Engineer: A phenylalanine on a strand of dynein light chain from Cyclophyllidea sits in the middle of this site, with a strand, a loop and a helix of our minibinder gathered around it.

The target is: MIGTEFKAVISQTAMSDSMQQMAAEVSADASIRYNTLVGISKFIKEAFEKQYGNIWQCVVGKEFASFISYNDNDFILFRLGDISVLLFRCS

The starting binder is: SKKIIAAAVPEPGGRVNVVVYVHDEDNEDDDYFEEEEMDYKDEEEIKEFLIAKLPDVPEEEIDKFIEKIKKLFQ

Analyst: That is target F67. The binder's first strand pairs with target A65, F67 and S69 through backbone hydrogen bonds, and its second helix lies alongside. Every structure and binding outcome here comes from computation, not experiment. Substitutions are always in the binder, and each variant is compared with the reference, the best design so far.

Engineer: Take A8S/E25P/I69V. A8 bonds to target A65's backbone, E25 sits near the like charge of target D72, and helix residue I69 grazes A65.

Analyst: Predicted binding is much weaker. S8 keeps the backbone bond, V69 still grazes A65 and P25 has no lasting contact, while binder K68 loses its hydrogen bond to target S66. No single substitution can be blamed.

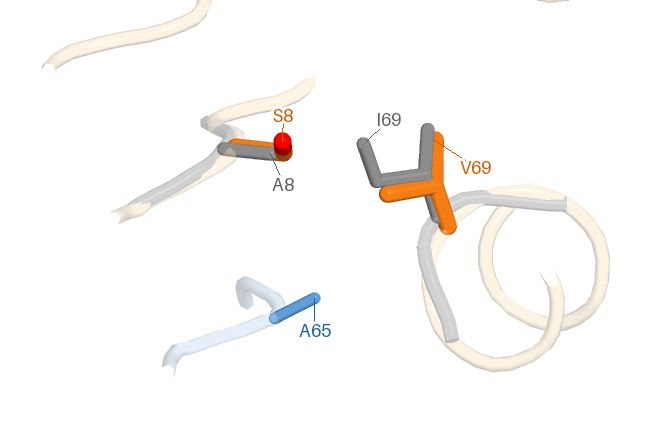
A8S and I69V near target A65, with old side chains gray, new ones orange and target residues blue. The close-ups each come from a single predicted structure, whose polar contacts are dashed; the discussion ignores those that don't recur across predictions.

Engineer: What about I5M? That strand residue rests against target I68 and F88.

Analyst: It gives weaker predicted binding. Methionine reaches the same partners, but the binder's K68 bond disappears. A branched side chain may fit this hydrophobic patch better than a flexible one.

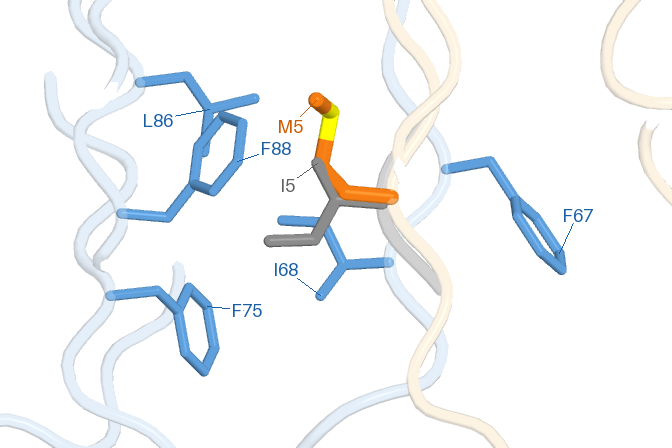
I5M among target F67, I68, F75, L86 and F88.

Engineer: And K2F/I5Y/K68F? K2 brushes target Y70, I5 meets that patch, and K68 bonds to target S66's backbone.

Analyst: Predicted binding is far weaker, with no reliable placement of the binder. Tyrosine may crowd the patch, and phenylalanine cannot make lysine's hydrogen bond, but their effects are inseparable here.

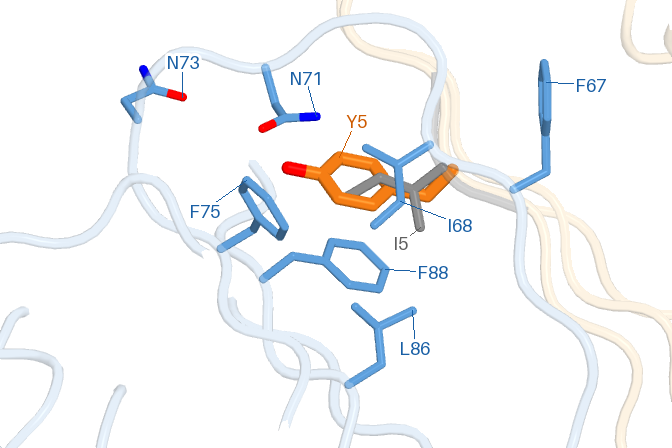
I5Y with target I68, F75, L86, F88 and neighbors.

Engineer: In I4V/E61P/L72V, I4 and helix residue E61 both touch target F67, I4 also bonds to target S69, and L72 covers target E63, F64 and A65.

Analyst: Binding is predicted to be weaker. All three keep their partners and binder A6 gains contact with F67, but the K68 bond is lost. Proline might disturb the helix, though nothing isolates it.

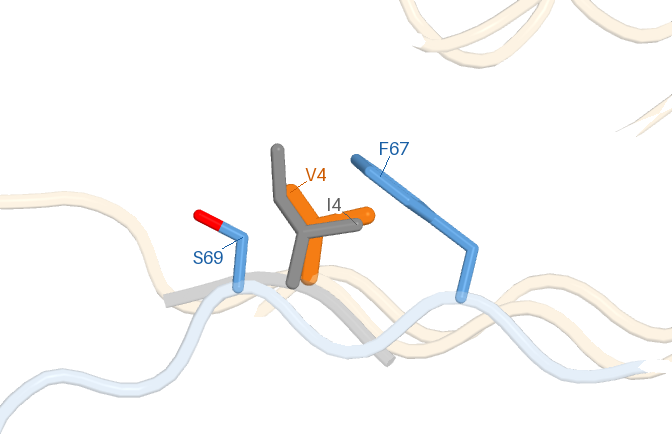
I4V beside target F67 and S69.

Engineer: How does A8R fare, where alanine pairs with target A65?

Analyst: Much weaker binding is predicted, and the complex has no dependable arrangement. There is probably too little room for arginine where the strands meet.

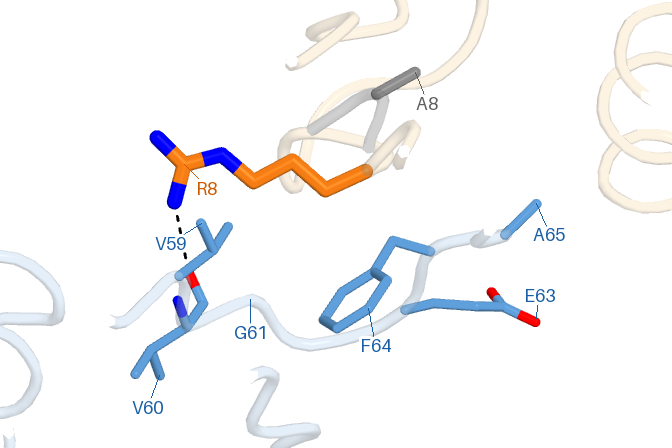
A8R near target V59, V60, F64 and A65.

Engineer: Consider A6V/A8R/F65L. A6 and A8 pair with target F67 and A65, while binder F65 lies across target A65, S66 and F67.

Analyst: Predicted binding is far weaker, without a credible docking position. A8R does that alone, so this says little about the other substitutions.

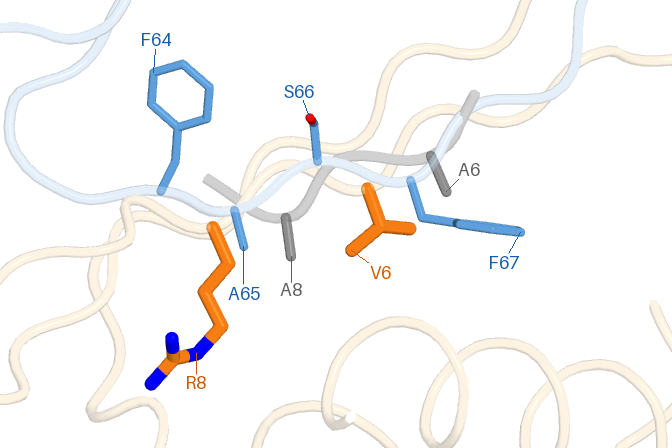
A8R and A6V along target F64, A65, S66 and F67.

Engineer: Next is K3G/F33M/L72V. K3 leans on target Y70 and forms a salt bridge with target D72. F33, on the third strand, touches target Q57, and L72 covers target E63 through A65.

Analyst: Predicted binding is stronger, and this variant becomes the reference. G3 only skims target S69, Y70 and N71, while M33 and V72 keep their predecessors' partners. Binder I5 now reaches target F75. The strand may settle more closely, although the credit cannot yet be divided.

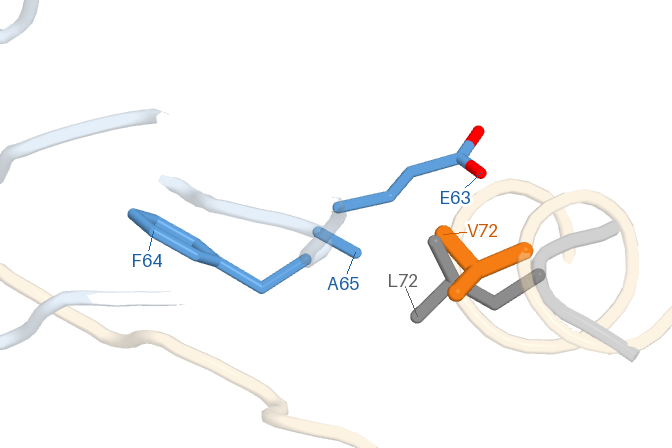
L72V against target E63, F64 and A65.

Engineer: What does G3K do alone, replacing the glycine that skims target S69 through N71?

Analyst: It makes predicted binding much weaker. Lysine contacts target D72 and N73 without a salt bridge, and although binder I4 gains a backbone bond to S69, I5 loses target F75 and L86. Glycine therefore matters, probably by letting its hydrophobic neighbor nestle in.

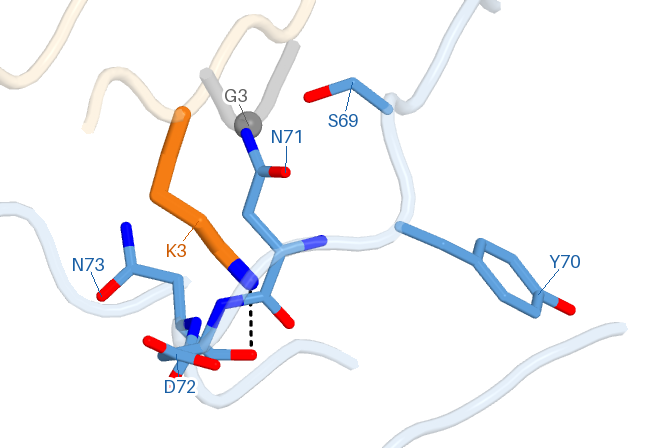
G3K beside target S69, Y70, N71, D72 and N73.

Engineer: And A6F, where alanine bonds to target F67's backbone?

Analyst: The prediction is for far weaker binding. The bond survives and the new ring meets F67. However, binder I5 trades target F75 and L86 for Y70, and binder A7 trades target F64 for S66. The bulk seems to displace the strand.

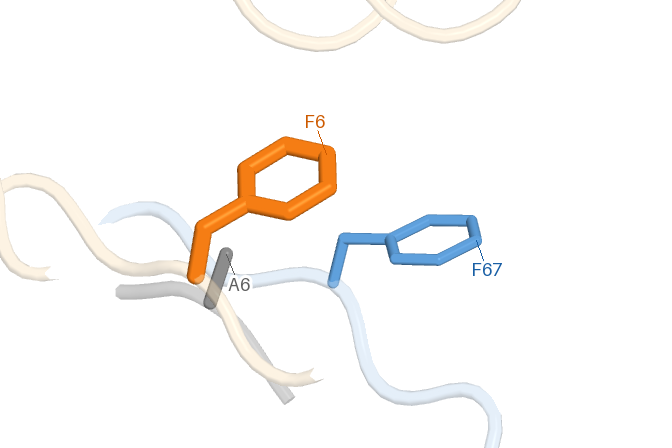
A6F next to target F67.

Engineer: K68D changes the helix lysine that bonds to target S66's backbone. What follows?

Analyst: Predicted binding becomes much weaker, and the binder's position is uncertain. Aspartate is shorter, oppositely charged and unable to donate that bond. Other variants stay docked without the bond, so its loss is probably only part of the reason.

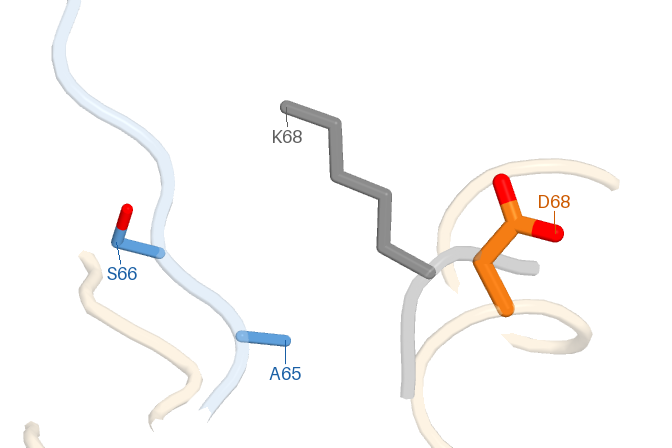
K68D near target A65 and S66, with the variant overlaid on the earlier design's pose.

Engineer: How about I4Y/A8L/K68Y? I4 contacts target F67 and S69, A8 pairs with target A65, and K68 bonds to target S66.

Analyst: Far weaker binding is expected, and no trustworthy complex emerges. Added bulk along the paired strands is a plausible cause, but any of the three could be responsible.

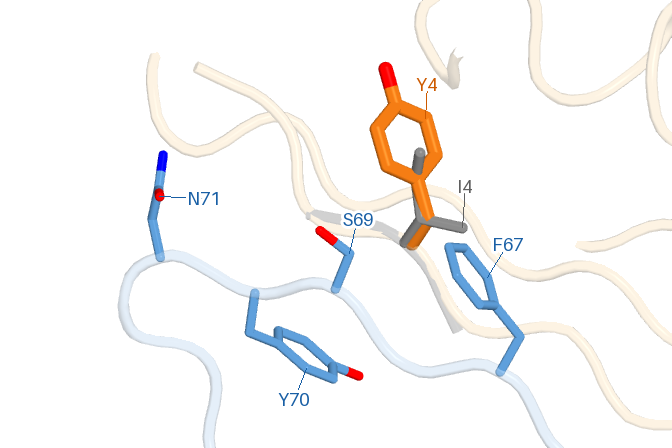
I4Y with target F67, S69, Y70 and N71.

Engineer: Take G3K/E25D/M33F. G3 skims target S69 through N71, E25 lies near target D72, and M33 touches target Q57.

Analyst: Predicted binding is weaker. K3 recovers Y70 and the D72 salt bridge, D25 has no persistent partner, and F33 touches Q57. Binder I4 gains a backbone bond to S69, but I5 loses target L86 and A7 loses target F64. The polar gains apparently fail to repay the lost packing.

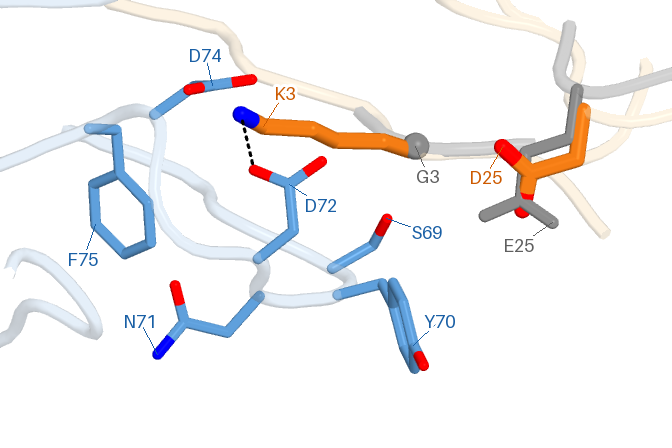
G3K and E25D near target Y70, D72, D74 and F75.

Engineer: What of I4L? Isoleucine there rests on target F67 and pairs with target S69.

Analyst: Binding comes out much weaker in the prediction, with no settled placement. Leucine is the same size but branches farther from the backbone, so shape probably matters.

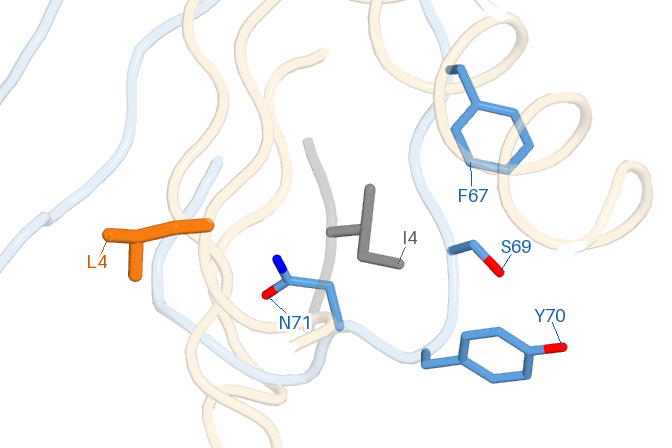
I4L near target F67, S69, Y70 and N71, overlaid on the earlier design's pose.

Engineer: And I4V, at that same contact with target F67 and S69?

Analyst: Predicted binding is far weaker here too, and the docking is unreliable. Valine keeps the branching but is shorter, which may leave F67 less covered. The earlier variant containing I4V stays docked, so the damage seems to depend on the surrounding sequence.

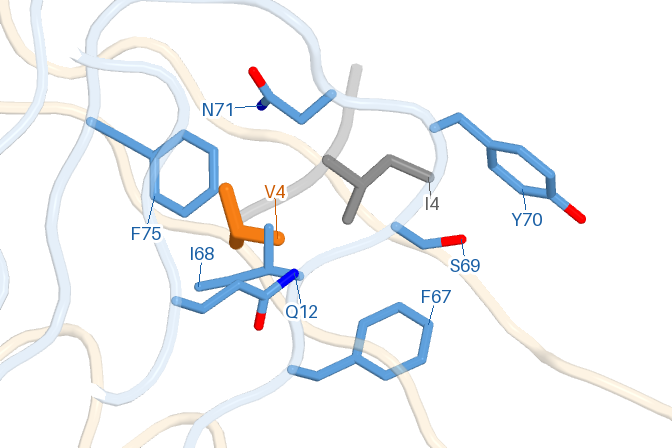
I4V near target F67, I68, S69 and Y70, overlaid on the earlier design's pose.

Engineer: What happens with A6V alone, at the backbone bond to target F67?

Analyst: Predicted binding is essentially unchanged, so the reference stays. Valine keeps the bond and touches F67, while binder E61 loses its contact with that residue. The exchange may simply balance out, with room here for valine but not phenylalanine.

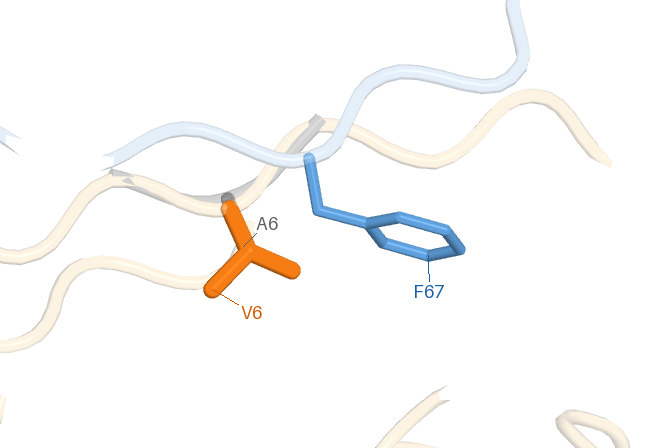
A6V next to target F67.

Engineer: Consider A8Q/V9M/V57L. A8 pairs with target A65, V9 touches target F64, and loop residue V57 touches target F67.

Analyst: Much weaker binding is predicted, and the binder finds no convincing position. Glutamine may crowd position 8, as arginine seems to, but the other enlargements could contribute.

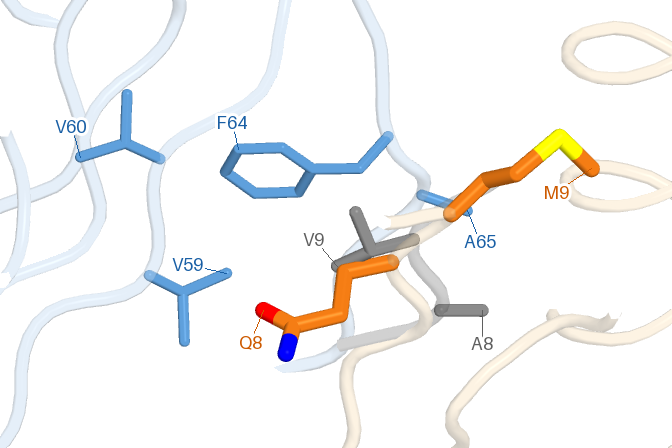
A8Q and V9M near target V59, V60, F64 and A65, overlaid on the earlier design's pose.

Engineer: And G3K/A7V/M33L? G3 skims target S69 through N71, A7 rests on target F64, and M33 touches target Q57.

Analyst: This variant has far weaker predicted binding. K3 contacts Y70 and forms the D72 salt bridge, V7 keeps F64, and L33 has no stable partner. Binder I5 loses target F75, as with G3K alone, so lysine could account for the result.

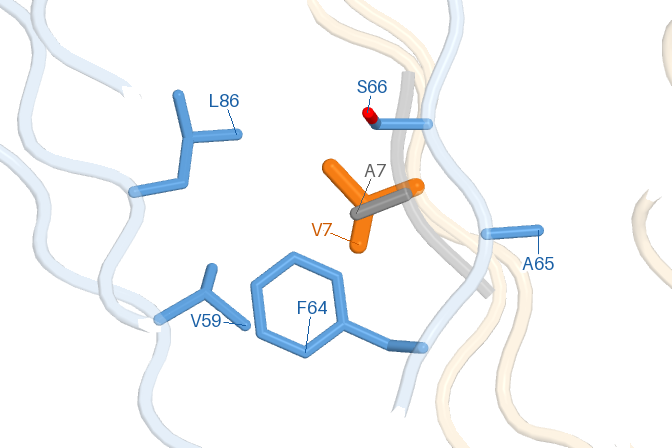
A7V among target V59, F64, A65, S66 and L86.

Engineer: What about M33L by itself, replacing the methionine against target Q57?

Analyst: Stronger binding is predicted, making this the reference. Leucine contacts target F88 instead, which binder I5 and Y21 also touch. An aromatic ring is probably a better partner for a hydrophobic side chain than polar glutamine is.

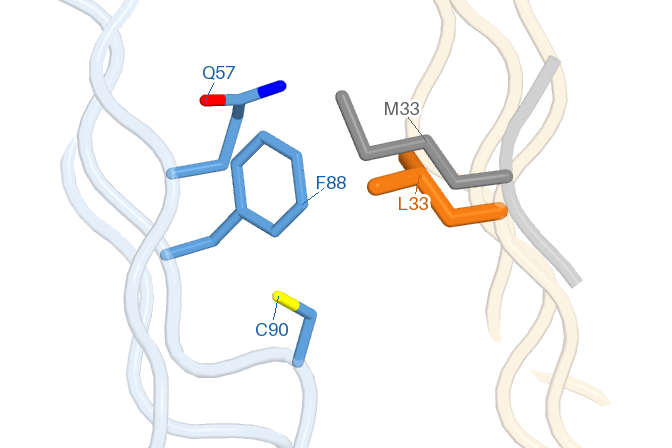
M33L with target Q57, F88 and C90.

Engineer: Take A6P/E25M/F65T. A6 bonds to target F67, E25 sits near target D72, and F65 spans target A65 through F67.

Analyst: Predicted binding is much weaker, with no dependable complex. Proline lacks the amide hydrogen used in strand pairing, and threonine offers less surface than phenylalanine. Either could explain it, and methionine's part is unknown.

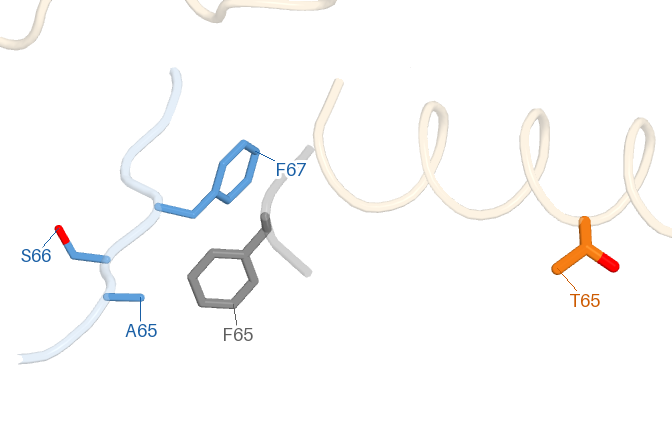
F65T near target A65, S66 and F67, overlaid on the earlier design's pose.

Engineer: Which design is best overall?

Analyst: The one carrying K3G/F33L/L72V, with a confidently modelled interface and much stronger predicted binding than the start.

Its sequence is: SKGIIAAAVPEPGGRVNVVVYVHDEDNEDDDYLEEEEMDYKDEEEIKEFLIAKLPDVPEEEIDKFIEKIKKVFQ

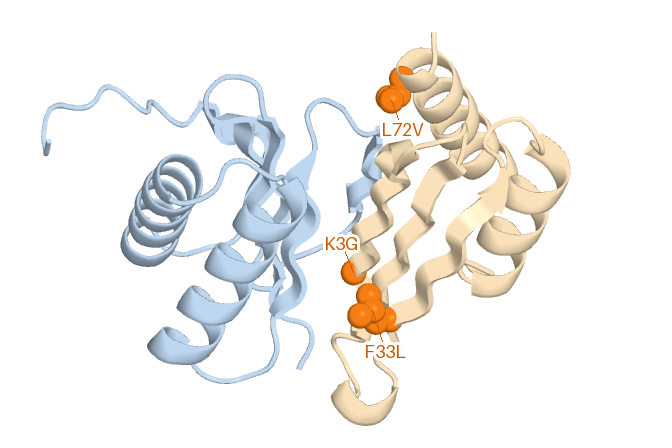
The whole final complex, with the target pale blue, the binder pale orange and side chains that differ from the start as orange spheres.

Engineer: So what does this target want from a binder?

Analyst: The predictions favor a strand whose positions 4, 6 and 8 pair with target S69, F67 and A65. They prefer isoleucine at 4, alanine or valine at 6, and alanine at 8. Glycine at 3 appears to help I5 sit among target I68, N71, F75, L86 and F88, while leucine at 33 joins Y21 on F88.

Binder A7, V9, P10 and V72 cover target F64, and V57, E61 and F65 surround target F67, though none of these is tested alone. Lysine is favored over aspartate at 68, even though its hydrogen bond is absent from the final model.

The predictions argue against lysine at 3, leucine or valine at 4, methionine at 5, phenylalanine at 6 and arginine at 8. Overall, they favor close hydrophobic packing around the paired strands over added bulk or a salt bridge at the edge.